Biochemist: The target is the FMN-binding protein of Treponema pedis: MKKLFFLFIAMFFVSCLGKNGEASVSGIFEGIGKGLLGDIRVRVEIENNKIKTIDVVEYSDTPGYSDTVFDYLPDKIIDAGSVDVDIISGATVTSRAFLEAVKDALKKAGLP

The starting antibody Fv, numbered sequentially along each chain (H: heavy, L: light; target residues unprefixed), is: VH: EVQLQQSGAELVKPGASVKLSCKASGYTFTEASIHWVKQRPGRGLEWIGRIDPEDGITKYNEKFKSKATLTVDKPSSTAYMQLSSLTSEDSAVYYCARHDLEKDRSMAYWGQGTTLTVSS VL: QAVVTQESALTTSPGETVTLTCRSSTGAVTPVHGGNWVQEKPDHLFTGLIGGTTIRIPGVPARFSGSLIGNKAALTITGAQTEDEAIYFCALRYNGVRVFGGGTKLTVL

A model of the two together, with the target as the first chain:
């Protein structure tokens, strides 16, 4: 009995017409970051090398300390186009675990 | 003491626009974001969106994305919500609420509300 | 869009423990959803009670606590007082968007 894995289709576009010849990545990638008491798992949607959405799909660390991280860090990263964003003090451990999860997803996509 | 002072009641005609204000005091304006909430009798609370005063980055409830525009003016420590193309469905009390970014306290402190009446 | 459901009304007495619940139409409420709580008293007086799932807002009496119970967010008032008579709203987070429940009218007799 084989379980059909619904892989979210990672569509990779190769742009042979680009000035620098960069390949374009599209798809949905999951990443995991280590929190203090548990993990944070995210799902990152990428379209043509751009982060479109970041959803937190699992969080098993300390409850109630994550409103700022889950409300604002996704939008900061999407706006900046990078995980190199300012961490909000007071949520440092959760911020770092969240950023680690997003970095992990980007690494799986072959992005910086 | 944290205070959010909202602008006074508005009576406007359908099709107009209105800009509601929320003046913050008692804290450093860029250390907290501002949420906006709509209340109609019998319909509870609807979350409209939020804005981060530091960089102006916003998030909207999709239902309000074409209705509301959130902005801030850092020098005056004031958040604004503009509501466009007003209809009777926009008649409500509108609140701003403070989310303390550093203390991770969502919607901890609320303004007194602004009553908007859209009437022909 | 997700629907957040609360008891429409509850009645308690001074000194009793009462628990208000907050249910998601999408399934179990988890820490990802938060479980924020706010209180509305007469003349549109709103006060935040619980941030995240369990973080009591400074100045909120210790009798208020937030938790996850039986796949729902919960607000527990341990030793209810007559001034706790109010409407209580919960809010759950879905991909950065807040959805409020319909509110629970708590009567303290």
């Amino acid at each position: 009995m084989k379980k059909l894995f619904f892989l979210f289709i990672a569509m990779f576009f190769v742009s042979c017409l680009g000035k620098n010849g960069e390949a374009s990545v599209s798809g949905i990638f999951e990443g995991i970051g280590k929190g203090l008491l548990g993990d944070i798992r995210v799902r990152v949607e990428i379209e043509n090398n751009k982060i479109k959405t970041i959803d937190v799909v699992e969080y098993s660390d300390t409850p109630g300390y994550s409103d700022t991280v889950f409300d604002y860090l996704p939008d900061k990263i999407i706006d900046a186009g990078s995980v190199d964003v300012d961490i909000i003090s007071g949520a440092t451990v959760t911020s770092r675990a969240f950023l680690e999860a997003v970095k992990d997803a980007l690494k799986k996509a072959g992005l910086p | 003491e944290v205070q959010l002072q909202q602008s006074g009641a508005e009576l406007v005609k359908p099709g107009a626009s209105v800009k509601l204000s929320c003046k913050a005091s008692g804290y450093t304006f860029t250390e907290a974001s501002i949420h906006w909430v709509k209340q109609r009798p019998g319909r509870g609370l609807e979350w409209i969106g939020r804005i981060d005063p530091e960089d102006g980055i916003t998030k909207y409830n999709e239902k309000f994305k074409s209705k509301a525009t959130l902005t801030v003016d850092k020098p005056s420590s004031t958040a604004y919500m503009q509501l466009s193309s007003l209809t009777s469905e926009d008649s409500a009390v509108y609140y701003c609420a403070r989310h303390d970014l550093e203390k991770d306290r969502s919607m901890a402190y609320w303004g007194q509300g602004t009553t908007l009446t859209v009437s022909s | 869009q997700a629907v957040v459901t609360q008891e429409s009304a509850l009645t308690t007495s001074p000194g009793e423990t009462v628990t208000l619940t907050c249910r998601s139409s999408t399934g179990a409420v988890t820490p990802v959803h938060g479980g924020n709580w706010v209180q509305e008293k007469p003349d549109h007086l709103f006060t935040g009670l619980i941030g995240g799932t369990t973080i009591r807002i400074p100045g909120v009496p210790a009798r208020f606590s937030g938790s996850l119970i039986g796949n729902k967010a919960a607000l527990t008032i341990t030793g209810a007082q007559t001034e706790d008579e109010a409407i209580y709203f919960c809010a759950l987070r879905y991909n950065g968007v807040r959805v409020f429940g319909g509110g629970t009218k708590l009567t303290v007799l």

Structural biologist: Every structure and effect on binding here comes from computation, not experiment.

Biochemist: In the first trial, is tyrosine in place of H:His99 expected to keep, gain or lose binding?

Structural biologist: It is likely to lose binding. This CDR-H3 histidine rests against Asp67 and hydrogen-bonds to Thr68. Tyrosine only grazes Asp71, and the binder moves on the target, suggesting that the larger ring fits poorly. The starting design remains the parent.

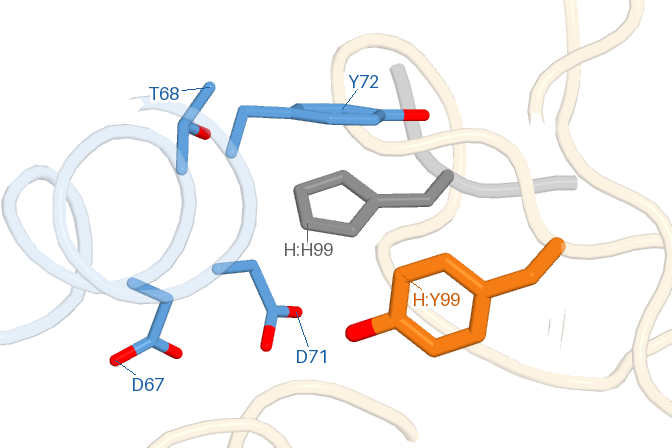
Tyrosine in place of H:His99 with Asp67, Thr68, Asp71 and Tyr72; close-ups show old side chains gray, new ones orange and target residues blue. Here and below, any dashes link polar atoms that lie close in one sampled model; a bond that most other predictions lack is treated as absent in the text.

Biochemist: What do leucine in place of H:Ser33 and asparagine in place of L:Ile55 do to affinity?

Structural biologist: They raise predicted affinity, and both enter the parent. In CDR-H1, leucine brushes Asp71 and Tyr72, where serine has no steady contact. In CDR-L2, asparagine gives up isoleucine's contact with Gly64 and Tyr65. Meanwhile, H:His99 switches its hydrogen bond from Thr68 to the Asp67 backbone. Neither replacement can be credited alone.

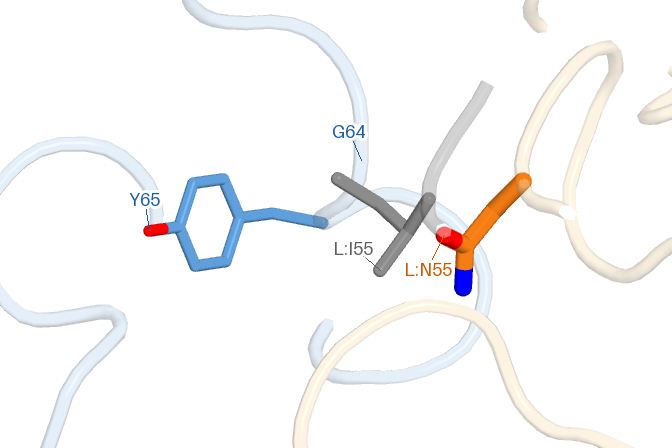
Asparagine in place of L:Ile55, with Gly64 and Tyr65.

Biochemist: With tryptophan in place of both H:Leu33 and H:Ser106, should we expect improvement?

Structural biologist: No, expect a steep decline, so the parent stays. H:Trp33 lies more fully against Asp71 and Tyr72, but H:Trp106, in CDR-H3, loses serine's hydrogen bond and close fit with Asp67. The salt bridge from H:Arg50 to Asp71 also goes. Either bulky ring could be crowding these aspartates.

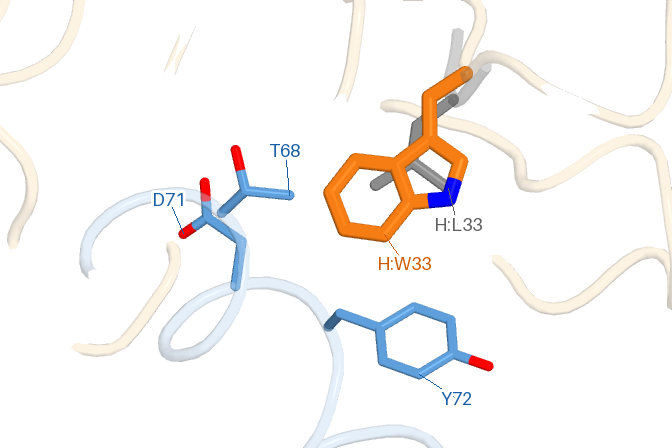
Tryptophan in place of H:Leu33, with Thr68, Asp71 and Tyr72.

Biochemist: Is the variant with leucine in place of L:Gly52 a stronger binder?

Structural biologist: No, it is predicted to bind about as well. The CDR-L2 glycine hydrogen-bonds to Asp67 through its backbone, whereas leucine simply leans on that residue, and H:His99 turns from Asp67 to Thr68. The exchanges seem to balance, and the parent keeps glycine.

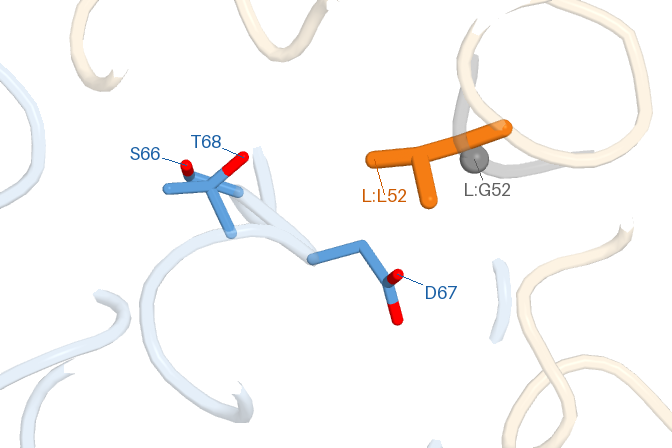
Leucine in place of L:Gly52, with Ser66, Asp67 and Thr68.

Biochemist: Would aspartate in place of H:Arg50, with leucine in place of H:Asp52, keep, gain or lose binding?

Structural biologist: That pair is likely to lose a great deal, and is dropped. These CDR-H2 residues complement the charges along a target helix: arginine pairs with Asp71 and Asp75, aspartate with Lys76. In the variant the binder repositions, with H:Asp50 hydrogen-bonding to Tyr72 and H:Leu52 touching Tyr72 and Ile88. Those contacts apparently cannot make up for the salt bridges.

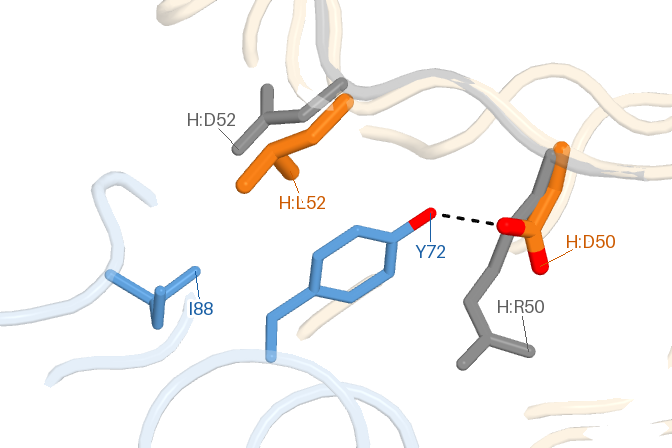
Aspartate in place of H:Arg50 and leucine in place of H:Asp52, with Tyr72 and Ile88, the old binder overlaid on the new pose.

Biochemist: What does tyrosine in place of L:Arg93 do to affinity?

Structural biologist: It lowers predicted affinity, so arginine stays. This CDR-L3 residue forms salt bridges with Asp67 and Asp71 while lying against Phe70. Tyrosine preserves the Phe70 contact and hydrogen-bonds to its backbone, but cannot offset the acidic patch, which probably explains the loss.

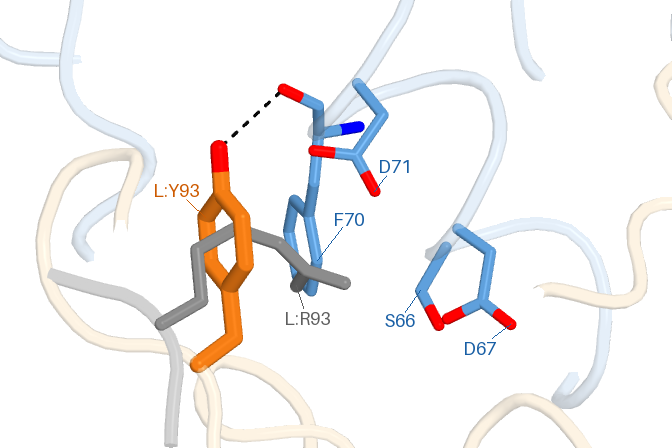
Tyrosine in place of L:Arg93, with Ser66, Asp67, Phe70 and Asp71.

Biochemist: If we introduce threonine in place of H:Arg105, should the binder improve?

Structural biologist: Yes, improvement is expected, and threonine joins the parent. The CDR-H3 arginine only skims Asp67, without a salt bridge, and threonine has no lasting target contact. H:Leu101 gains contact with Thr68, while H:His99 and H:Asp104 lose hydrogen bonds to the target backbone. The contacts don't readily explain the gain.

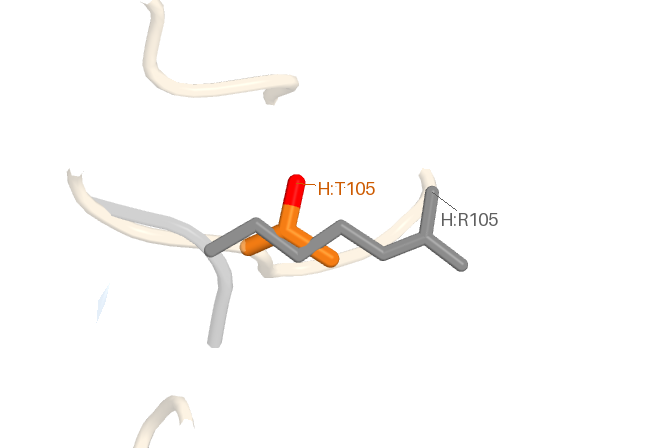
Threonine in place of H:Arg105, with no target residue near enough to draw.

Biochemist: Do histidine in place of H:Asp104 and aspartate in place of L:Arg98 make a stronger binder?

Structural biologist: No, a far weaker one is predicted, and neither is kept. H:Asp104, in CDR-H3, hydrogen-bonds to the backbone of Asp67 and Thr68, despite sitting near Asp67's like charge. Histidine keeps a bond to the Thr68 side chain and reaches Gly90 and Ala91 instead. In CDR-L3, reversing the charge removes L:Arg98's salt bridges to Asp67 and Asp71. That seems costly, though this trial cannot separate the effects.

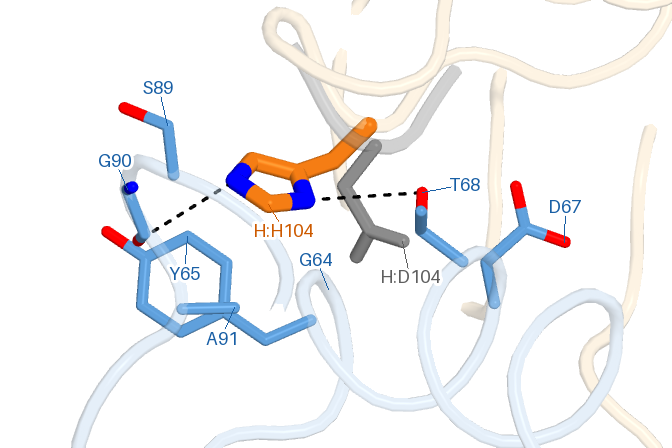
Histidine in place of H:Asp104, with Tyr65, Asp67, Thr68, Gly90 and Ala91 among the residues drawn.

Biochemist: Is alanine in place of H:Ser106 expected to keep, gain or lose binding?

Structural biologist: It is likely to gain, and the parent adopts it. In this parent, serine touches Asp67 without hydrogen-bonding to it. Alanine holds that contact and adds a bond from its own backbone, while H:His99 and H:Asp104 bond to the backbone of Asp67 and Ser66, respectively. A smaller side chain may let the loop settle closer.

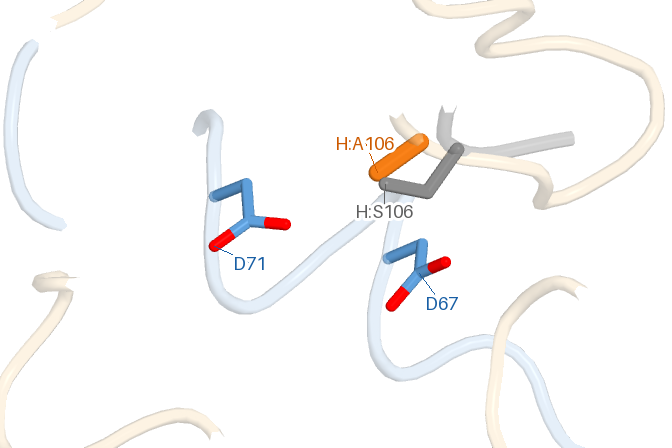
Alanine in place of H:Ser106, with Asp67 and Asp71.

Biochemist: How does isoleucine in place of H:Asp52 affect affinity?

Structural biologist: Predicted affinity falls, so aspartate remains. Isoleucine trades the Lys76 salt bridge for nonpolar contact with Tyr72 and Lys76. Nearby H:Glu54 takes over pairing with the lysine, but H:Arg50 loses its grip on Asp71. The aspartate may help position the whole loop.

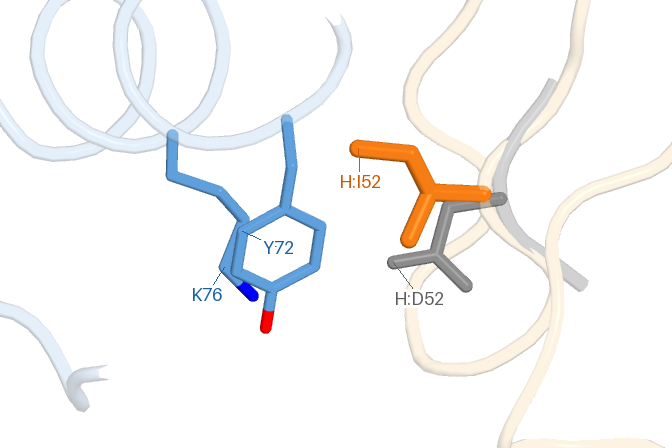
Isoleucine in place of H:Asp52, with Tyr72 and Lys76.

Biochemist: Should we expect improvement from tyrosine in place of L:Asn36?

Structural biologist: No, expect a sharp decline; the parent is unchanged. This CDR-L1 asparagine hydrogen-bonds to Asp67. Tyrosine finds no stable partner on the target, and both H:His99 and H:Ala106 lose their bonds to Asp67. The ring probably disrupts the site that both chains build around that aspartate.

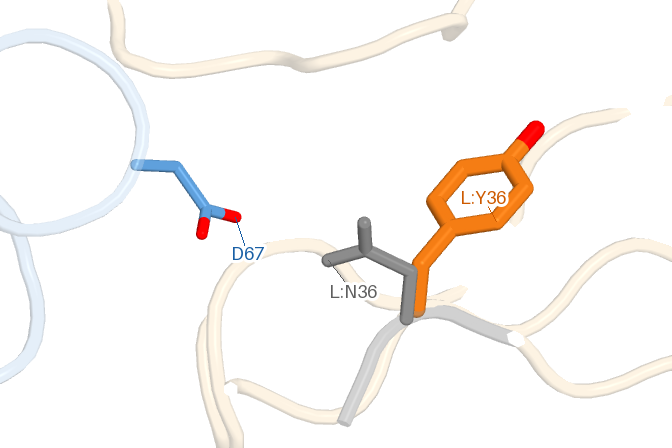
Tyrosine in place of L:Asn36, with Asp67.

Biochemist: Does proline in place of H:Leu33 give a stronger binder?

Structural biologist: No, it is predicted to be weaker, so leucine stays. Leucine touches Asp71 and Tyr72 lightly, whereas proline sits against Tyr72, which also engages H:His35 and H:Arg50. However, H:Arg50 loses its Asp71 salt bridge and H:His99 its bond to the Asp67 backbone. Extra contact with Tyr72 seems a poor exchange for these.

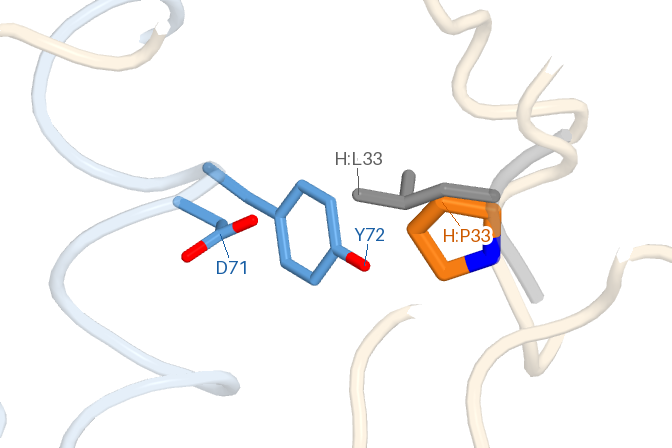
Proline in place of H:Leu33, with Asp71 and Tyr72.

Biochemist: Would glutamate in place of H:His99 keep, gain or lose binding?

Structural biologist: It is likely to lose heavily, and histidine is retained. Histidine now touches Asp67 and Asp71 and bonds to the Asp67 backbone. Glutamate forfeits that bond and brings negative charge beside Asp71, where repulsion is plausible. Given the tyrosine result, both shape and charge appear to matter here.

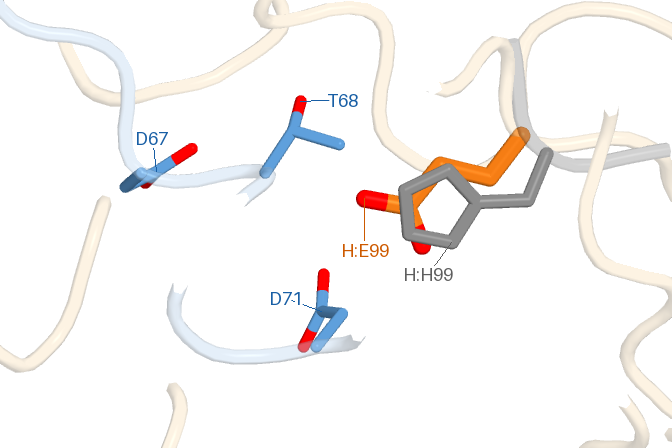
Glutamate in place of H:His99, with Asp67, Thr68 and Asp71.

Biochemist: What does asparagine in place of L:Arg98 do to affinity?

Structural biologist: It greatly lowers predicted affinity, so the parent keeps arginine. Short, neutral asparagine makes no sustained target contact, the salt bridges to Asp67 and Asp71 vanish, and H:His99 slips from Asp67 to Thr68. Losing this arginine appears damaging even without the earlier charge reversal.

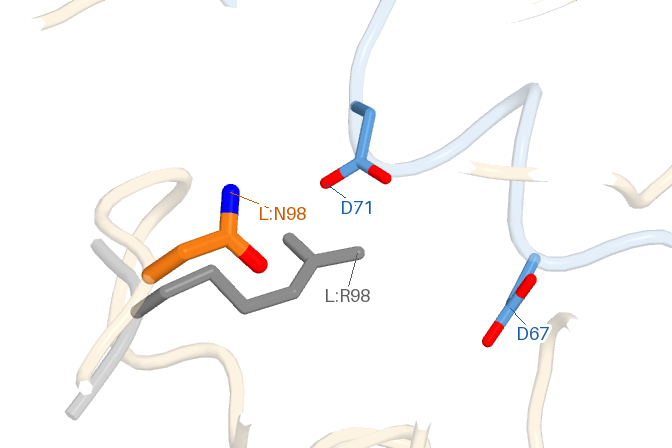
Asparagine in place of L:Arg98, with Asp67 and Asp71.

Biochemist: Which design is best overall?

Structural biologist: The one carrying H:Leu33, H:Thr105, H:Ala106 and L:Asn55. It is predicted to bind far better than the start, with a confidently modelled interface in which L:Asn55 now hydrogen-bonds to the Gly64 backbone. Its sequence is: VH: EVQLQQSGAELVKPGASVKLSCKASGYTFTEALIHWVKQRPGRGLEWIGRIDPEDGITKYNEKFKSKATLTVDKPSSTAYMQLSSLTSEDSAVYYCARHDLEKDTAMAYWGQGTTLTVSS VL: QAVVTQESALTTSPGETVTLTCRSSTGAVTPVHGGNWVQEKPDHLFTGLIGGTTNRIPGVPARFSGSLIGNKAALTITGAQTEDEAIYFCALRYNGVRVFGGGTKLTVL

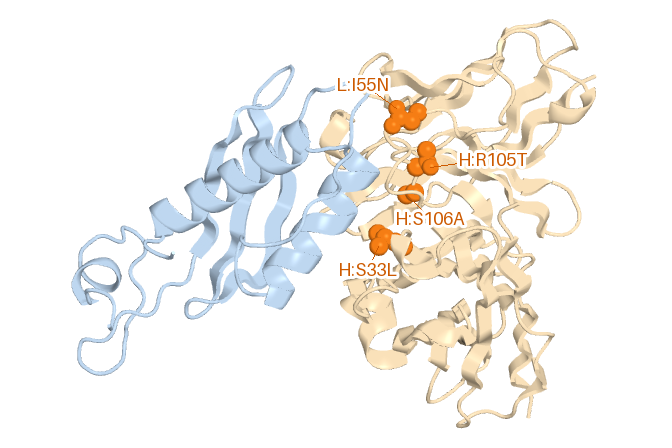
The final complex, with the target pale blue, the binder pale orange and side chains that differ from the start as orange spheres.

Biochemist: What does this target want from a binder?

Structural biologist: The predictions favor positive and hydrogen-bonding partners for its acidic helical face. Asp67 and Asp71 take the long, charged side chains of L:Arg93 and L:Arg98, while H:Arg50 spans Asp71 and Asp75. Around Asp67, the preferred residues are compact: histidine at H:99, asparagine at L:36 and alanine at H:106. Lys76 calls for negative charge, supplied by H:Asp52 and H:Asp55.

H:Asp104 bonds to the backbone from Ser66 to Thr68, H:Leu101 covers Thr68 and Tyr72, and L:Pro31 and L:Val32 meet the stretch around Tyr59, though none is tested alone. H:105 needs no positive charge, and L:52 tolerates leucine.

The predictions argue against bulky aromatics around Asp67, acid at H:99, and giving up salt bridges for more contact with Tyr72.